User: The target is an AAA domain-containing protein from Bacillota, possibly a single domain of it. What site does the 85-residue minibinder face?

Target: MIKAIENALKSMGQRKVLFIIGDHLIGKTKLIKEFLKNNYGEENIHKHYIDVGIYIKDRVNKGYLDTYEIYPEEFKADAEVFFKELVDEKYNDSNIIVFDHMEFLLSEKYTGWIRILDKKAMEENTAIVIVPSEYKDSLPLRAYKYIEM

Starting binder: LEEVLRRARELGASDERIALMRAFYDYIQGLIEELAAGASERQAARARRVFGARVVDRFARLLRLVDGVSPEGIEEVARLAAREF

Folding the sequences together gives this model.
């Protein structure tokens, strides 16, 4: 499975956004951390692996929780803003990032977060995005390389 | 949570799907607990509702993948899940 990730990265064209799709319990996070350890060293995993759910939770302004409860689309919009800031920050230090726990950004249709990643990919960066299987139909997979677990 | 998972199993969810539902519930509860640390009671209650909505959505999505499950069954599980938050 690590070899499949390596081969996919070598075969990718200019749109270097790779989706890893599958059930969380089959060890997607463990697999990707092992891939990162093998390619960059255990001490560097934190430079390449991001739990997006934790990041978004850390960015939430508690004073806005009333607004988010009443207007859930405001939370989704702010989550995308937070994601853009995360992406801009992390690609300063690395050219390959794994984004895990994307559930706050996932919807019935792909959203602005995919365009954010596409922009970074045009700047010679690579994104690996971990997506649970039940969100597969929300992704534009005909346009992107993916590995299904 | 156990009532939610029992109902999902009755509707046909596999053991693997039940495990996914439980794991995600636990993940989101962990985020809520961290956010609620140092928060007022009102803020904590609102954090549960805001973050819990993702659990409700994901449970519905996982059940839509179960053969033969009705929209009514999915709505029932979603309502039960919402009561956890």
């Amino acid at each position: 499975m690590i070899k499949a990730i390596e081969n996919a990265l070598k075969s990718m064209g200019q749109r270097k956004v790779l989706f890893i799709i599958g059930d969380h319990l089959i060890g997607k996070t463990k697999l990707i951390k092992e891939f990162l350890k093998n390619n960059y060293g255990e001490e560097n995993i934190h430079k390449h692996y991001i739990d997006v759910g934790i990041y978004i939770k850390d960015r939430v302004n508690k004073g806005y929780l009333d607004t988010y409860e009443i207007y859930p689309e405001e939370f989704k919009a702010d989550a995308e803003v937070f994601f853009k800031e995360l992406v801009d920050e992390k690609y300063n230090d690395s050219n390959i990032i794994v984004f895990d726990h994307m559930e706050f950004l996932l919807s019935e249709k792909y959203t602005g977060w995919i365009r954010i990643l596409d922009k970074k990919a045009m700047e010679e960066n690579t994104a690996i995005v971990i997506v649970p299987s039940e969100y597969k139909d929300s992704l534009p997979l005909r346009a992107y390389k993916y590995i299904e677990m | 949570l156990e009532e939610v998972l029992r109902r999902a199993r009755e509707l046909g969810a596999s053991d693997e799907r039940i495990a996914l539902m439980r794991a995600f519930y636990d993940y989101i509860q962990g985020l809520i607990e961290e956010l609620a640390a140092g928060a007022s009671e009102r803020q904590a209650a609102r954090a549960r509702r805001v973050f819990g909505a993702r659990v409700v959505d994901r449970f519905a999505r996982l059940l839509r993948l179960v053969d033969g499950v009705s929209p009514e069954g999915i709505e029932e599980v979603a309502r039960l899940a919402a009561r956890e938050f």

Advisor: The binder's second and third helices lie across a mostly helical surface, where target I54, V60, F75 and F104 offer hydrophobic contact among charged residues such as D51, K57, E69 and E134. The structures are modelled rather than measured, so every effect on binding is a prediction.

User: Binder Q43, in helix 3, rests against target K62. Is predicted binding up, down or flat after Q43F?

Advisor: Down, sharply. The mutant has no reliable docked arrangement, so its contacts cannot explain the loss. The starting binder remains the incumbent, the best design so far and the base for the next mutant.

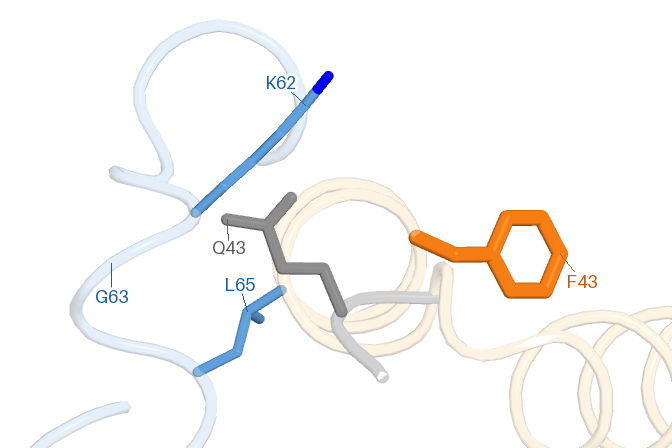
Q43F is overlaid on the earlier pose, with the old side chain gray, the new one orange, and target K62, G63 and L65 blue. Each close-up shows one of several predicted models, with close polar atoms joined by dashes; the discussion ignores those that don't recur across predictions.

User: Binder R54, in helix 3, touches target F104, hydrogen-bonds to Y135 and the E103 and L106 backbone, and lies near K76. Characterise the predicted effect of R54L.

Advisor: Favourable: modelled binding improves, and R54L is carried forward. Leucine nestles against target E103 and F104. It probably suits the aromatic ring while removing repulsion from K76, outweighing the lost hydrogen bonds.

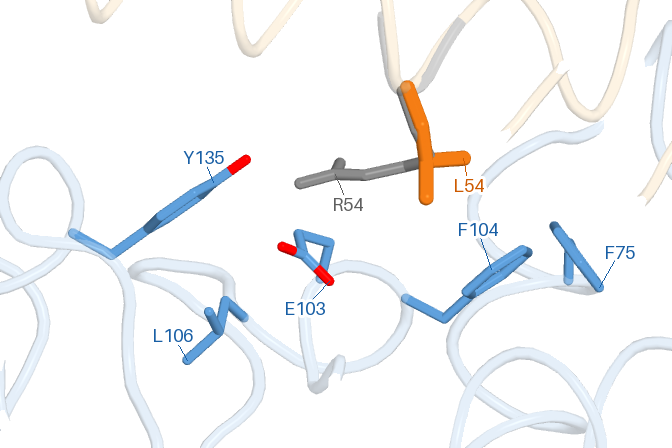
R54L is shown with target F75, E103, F104, L106 and Y135.

User: Binder Y27, in helix 2, hydrogen-bonds to target D51 and touches H101; binder L65, in helix 3, meets target E134. Does Y27P+L65V leave predicted binding unchanged?

Advisor: No, it is predicted to fall steeply, with no dependable pose. Proline removes the ring and may disrupt the helix, but this pair cannot separate the substitutions.

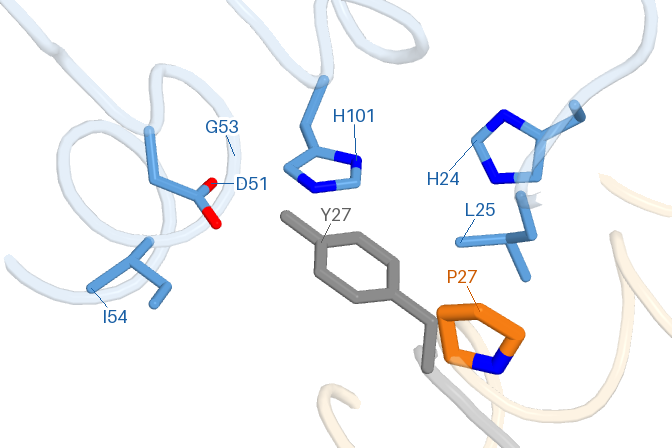
Y27P is shown near target D51, G53, I54 and H101.

User: Back at binder Q43, beside target K62: up, down or flat after Q43Y?

Advisor: Down, in the prediction. Tyrosine leans on target L65 instead, while target K62 loses its backbone hydrogen bonds with binder L35 and A37 and its contact with A39. Both aromatic replacements fare poorly, suggesting that a ring fits badly at this junction.

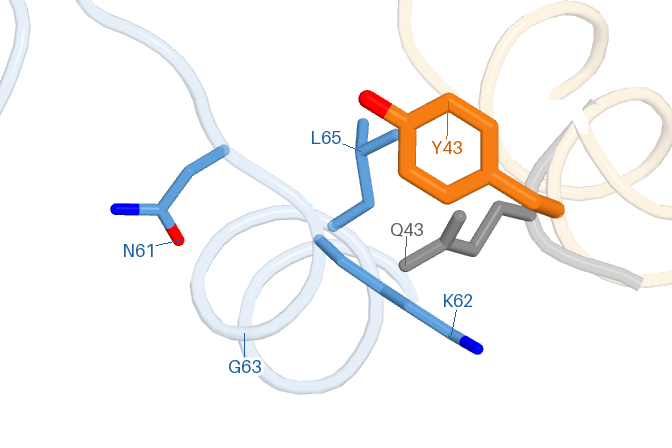
Q43Y appears beside target N61, K62, G63 and L65.

User: Binder A47, in helix 3, only grazes target L65. How would you characterise A47S?

Advisor: Unfavourable: computed binding suffers. Serine makes the same marginal contact. Binder R61 gains a salt bridge to target E108, but binder L35, A37 and L54 lose contacts with target V60, K62 and E103, respectively. A hydroxyl may be unwelcome beside leucine.

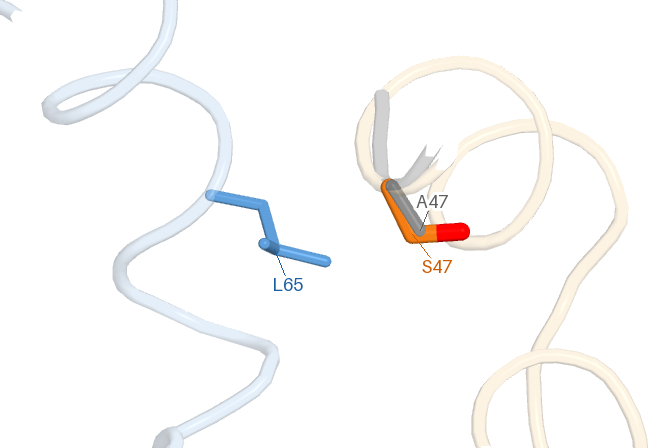
A47S is shown opposite target L65.

User: Binder L20, in helix 2, touches target D23 and L25. Binder R58, in helix 3, salt-bridges to target E103 and E134 and contacts P132 and Y135. Does L20N+R58S leave binding unchanged?

Advisor: No, predicted binding goes up, and both substitutions join the incumbent. Asparagine lies against target D23, H24 and L25, hydrogen-bonding to the H24 and L25 backbone, while serine hydrogen-bonds to target E134. An amide suits exposed loop backbone, and a short hydroxyl can engage a carboxylate, but either substitution could account for the gain.

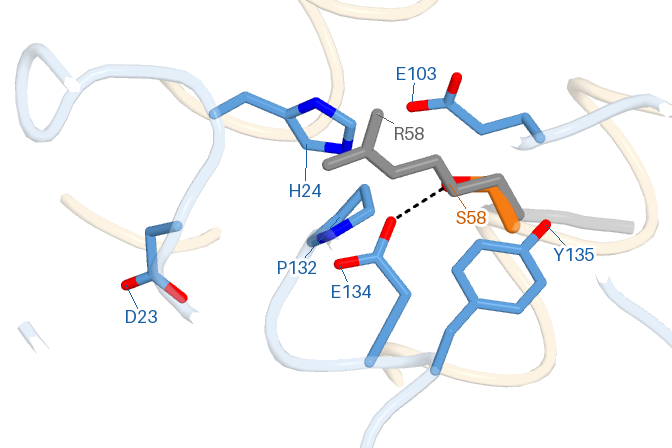
R58S is shown with target E103, P132, E134 and Y135.

User: Binder R61, in helix 3, salt-bridges to target E108, touches E134 and Y135, and hydrogen-bonds to S138. Up, down or flat after R61G?

Advisor: Flat, as modelled, so the incumbent keeps arginine. Glycine scarcely reaches target E134, while binder R42 gains a salt bridge to target D66 and binder L65 meets target S133. These may compensate, or the arginine's contacts may contribute little.

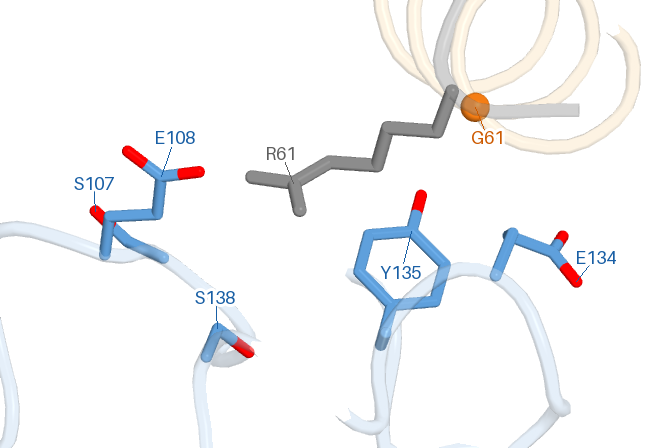
R61G appears with target E108, E134, Y135 and S138.

User: Binder E34, in helix 2, lies along target K57 and forms a salt bridge with it. Characterise the effect of E34Y.

Advisor: Strongly unfavourable for predicted binding. Tyrosine still touches target K57 but cannot pair with its charge, which likely matters here. Binder V50 also loses contact with target L65.

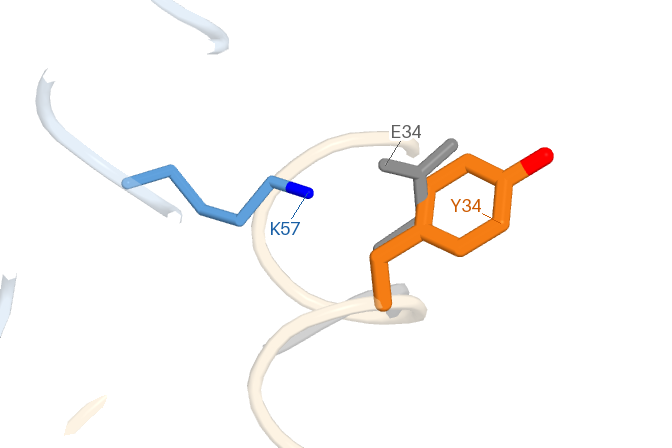
E34Y is shown beside target K57.

User: Binder E34 pairs with target K57, and binder F51, in helix 3, sits among target K57, V60, F75 and F104. Does E34K+F51L leave binding unchanged?

Advisor: No, expected binding drops greatly, and no trustworthy complex emerges. Lysine would face a like charge, and leucine would fill less of the hydrophobic patch. Either could be responsible.

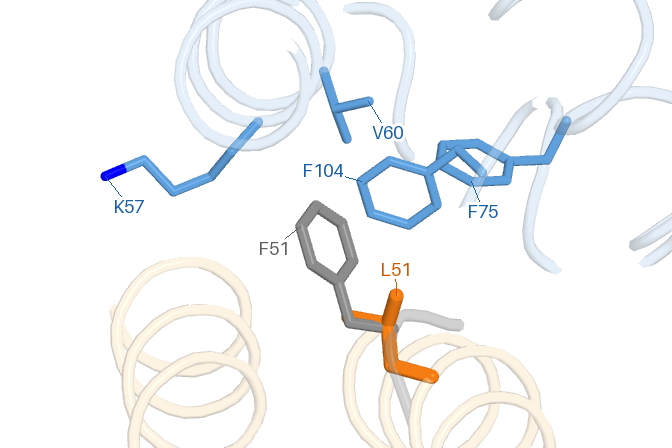
F51L is shown among target K57, V60, F75 and F104.

User: Binder N20 hydrogen-bonds to the target's H24 and L25 backbone, and binder Y27 engages target D51 and H101. Up, down or flat after N20A+Y27T?

Advisor: Far down, by prediction, with the binder's placement uncertain. Alanine has no side-chain hydrogen bonding and threonine lacks tyrosine's reach, though their shares of the loss are unresolved.

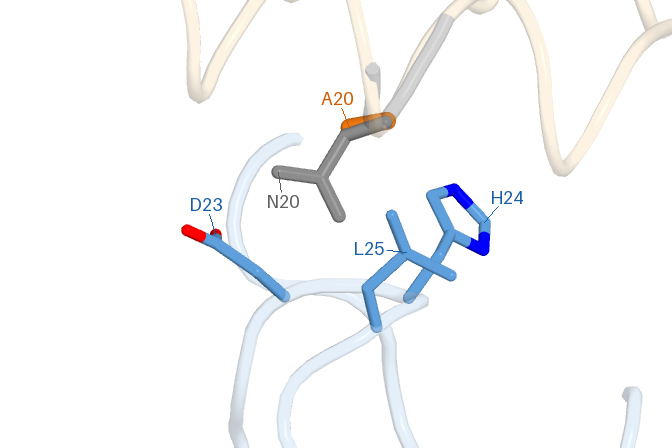
N20A is overlaid on the earlier pose beside target D23, H24 and L25.

User: Binder S58 hydrogen-bonds to target E134. What is the effect of S58E?

Advisor: Very unfavourable: modelled binding suffers badly. Glutamate finds no lasting partner, and binder R61 loses its hydrogen bond to target S138. Replacing a hydrogen-bond donor with an acid probably brings repulsion from E134.

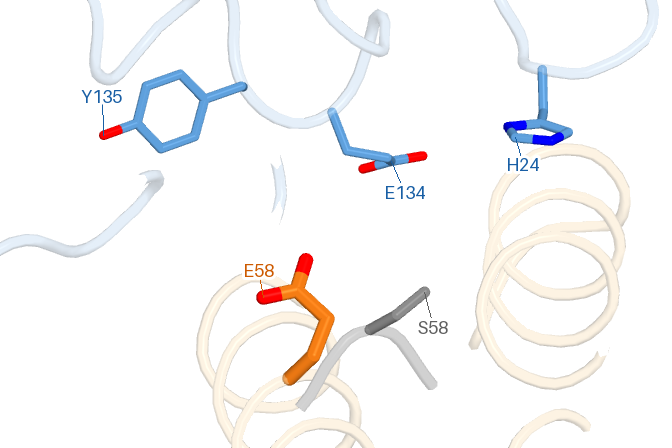
S58E appears with target H24, E134 and Y135.

User: Binder L65 touches target E134. Does L65V alone leave binding unchanged?

Advisor: Yes, predicted binding is about the same, and the incumbent keeps leucine. Valine makes no persistent target contact, so this contact seems dispensable. That points to proline as the likely problem in Y27P+L65V.

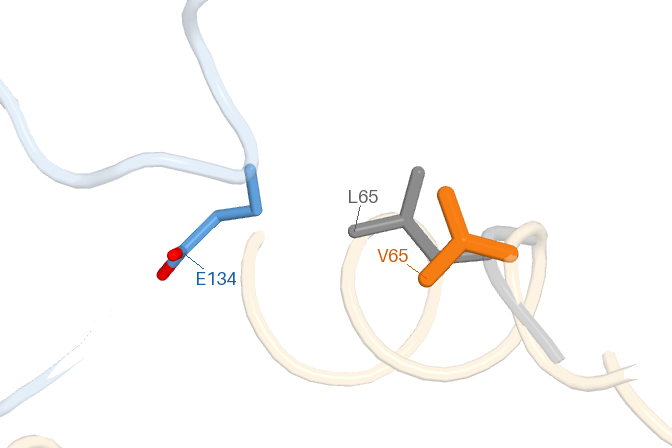
Binder L65V is shown near target E134.

User: Binder L31, in helix 2, fits against target G53, I54, K57 and F104. Up, down or flat after L31Y?

Advisor: Down by a large margin, as computed. Tyrosine keeps those neighbours and even hydrogen-bonds to the I54 backbone. However, binder E34 now lies near the like-charged target D58, and binder Q43 leaves target K62. The larger ring may push the binder out of its preferred fit.

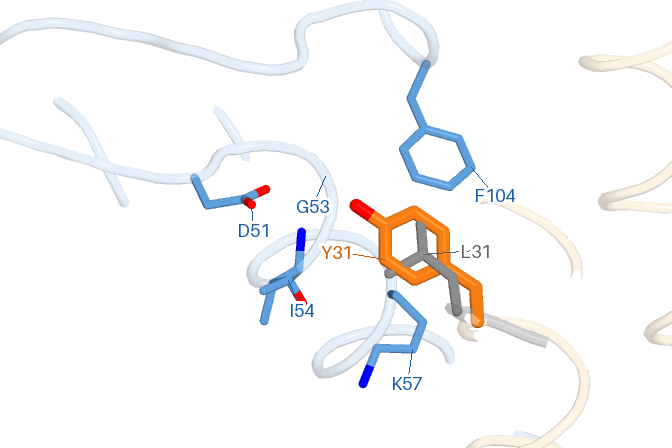
L31Y is shown among target G53, I54, K57 and F104.

User: Binder Y27 hydrogen-bonds to target D51 and rests on H101. Characterise Y27T on its own.

Advisor: Highly unfavourable: predicted binding suffers even with binder N20 intact. Threonine holds no stable target contact, binder L31 loses target G53 and I54, and binder Q43 loses target K62. Tyrosine's long reach appears to help seat helix 2.

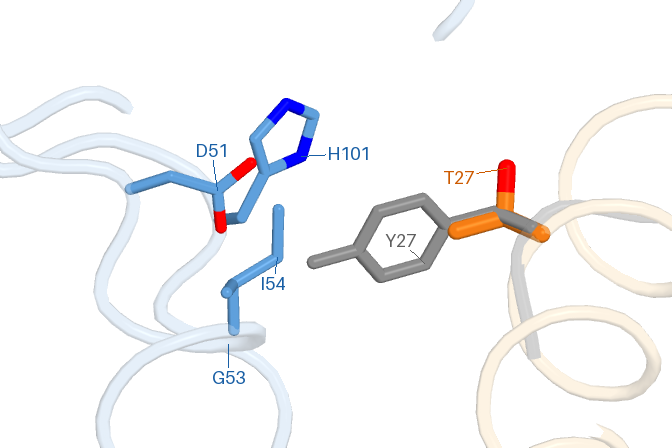
Y27T appears with target D51, G53, I54 and H101.

User: Binder A47 just brushes target L65. Does A47T leave binding unchanged?

Advisor: No, modelled binding goes down. Threonine still hardly meets that leucine, and binder A39 loses target K62. The contacts explain little, but serine and threonine both add a hydroxyl and favour helices less than alanine does, which may matter.

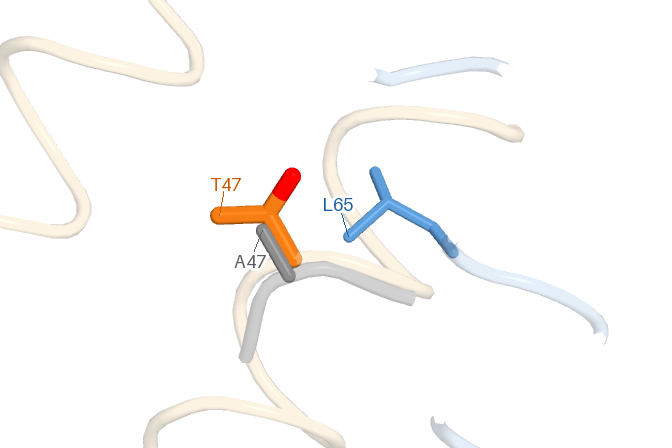
A47T is shown opposite target L65.

User: Binder A23, in helix 2, touches target L25. Up, down or flat after A23L?

Advisor: Flat in the prediction, so alanine stays. Leucine keeps that contact, binder A19 also reaches target L25, and binder R42 pairs with target D66. There seems to be room for bulk here, but little reward.

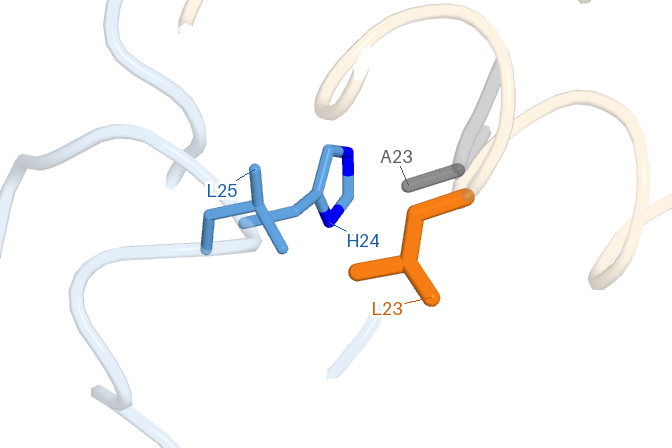
A23L is shown beside target H24 and L25.

User: Binder V50, in helix 3, tucks against target L65, Y68, E69 and F75. Characterise the effect of V50H.

Advisor: Unfavourable: computed binding is far weaker. Histidine touches target Y68, P72 and F75 and hydrogen-bonds to the Y68 backbone, but binder L35 and A39 lose packing against target K62, and binder E34 nears target D58. A larger, polar ring probably fits this mostly hydrophobic spot poorly.

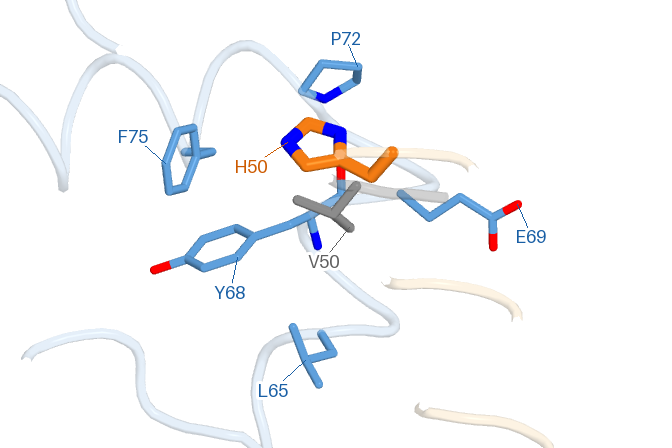
V50H appears among target L65, Y68, E69, P72 and F75.

User: Binder L62, in helix 3, rests against target E134. Does L62Q leave binding unchanged?

Advisor: No, predicted binding goes up, and this mutant becomes the incumbent. Glutamine keeps the contact and adds a hydrogen bond to E134, plausibly a better match for a carboxylate than leucine offers. Binder R17 and R42 gain salt bridges to target D23 and D66, respectively, and binder L65 meets target S133, although binder V50 loses target L65.

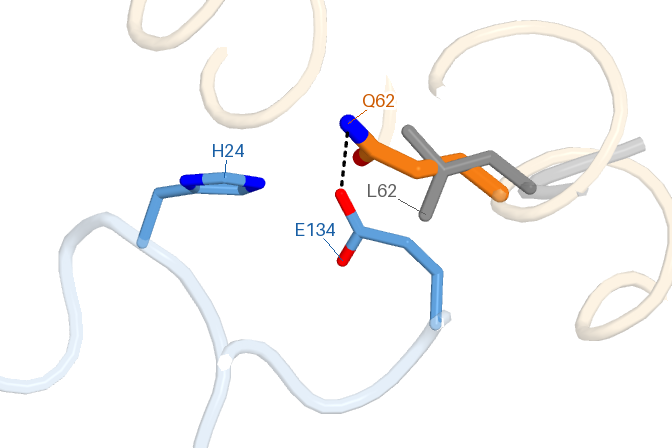
L62Q is shown with target H24 and E134.

User: Which design is best overall?

Advisor: The one carrying L20N+R54L+R58S+L62Q, which has a confidently modelled interface and is predicted to bind far better than the start.

Final binder: LEEVLRRARELGASDERIANMRAFYDYIQGLIEELAAGASERQAARARRVFGALVVDSFARQLRLVDGVSPEGIEEVARLAAREF

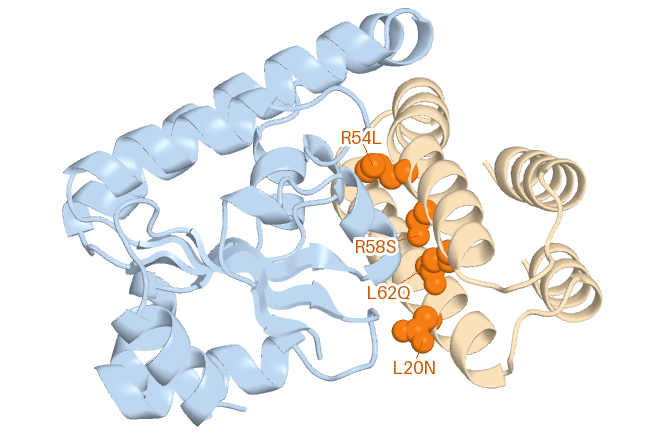
The whole final complex shows the target in pale blue and the binder in pale orange, with side chains that differ from the start as orange spheres.

User: What does this target want from a binder?

Advisor: The predictions favour a closely fitted hydrophobic centre: binder L31 and L54 against target F104, and compact V50 against target Y68 and F75. Binder F51 shares that patch, though no mutant isolates its contribution.

Around the centre, they favour matched polar partners. Binder Y27 reaches target D51 and H101, acidic E34 pairs with target K57, and Q62 hydrogen-bonds to target E134. Binder N20, against the target's loop backbone, and S58, beside target E134, are supported as a pair. Binder Q43 and A47 are best retained, while positions 23, 61 and 65 tolerate the substitutions tried.

On the binder, the predictions argue against aromatic rings at 31, 34, 43 and 50, hydroxyls at 47, an acid at 58, and losing the tyrosine at 27. A new hydrogen bond appears worthwhile only when the side chain making it also fits.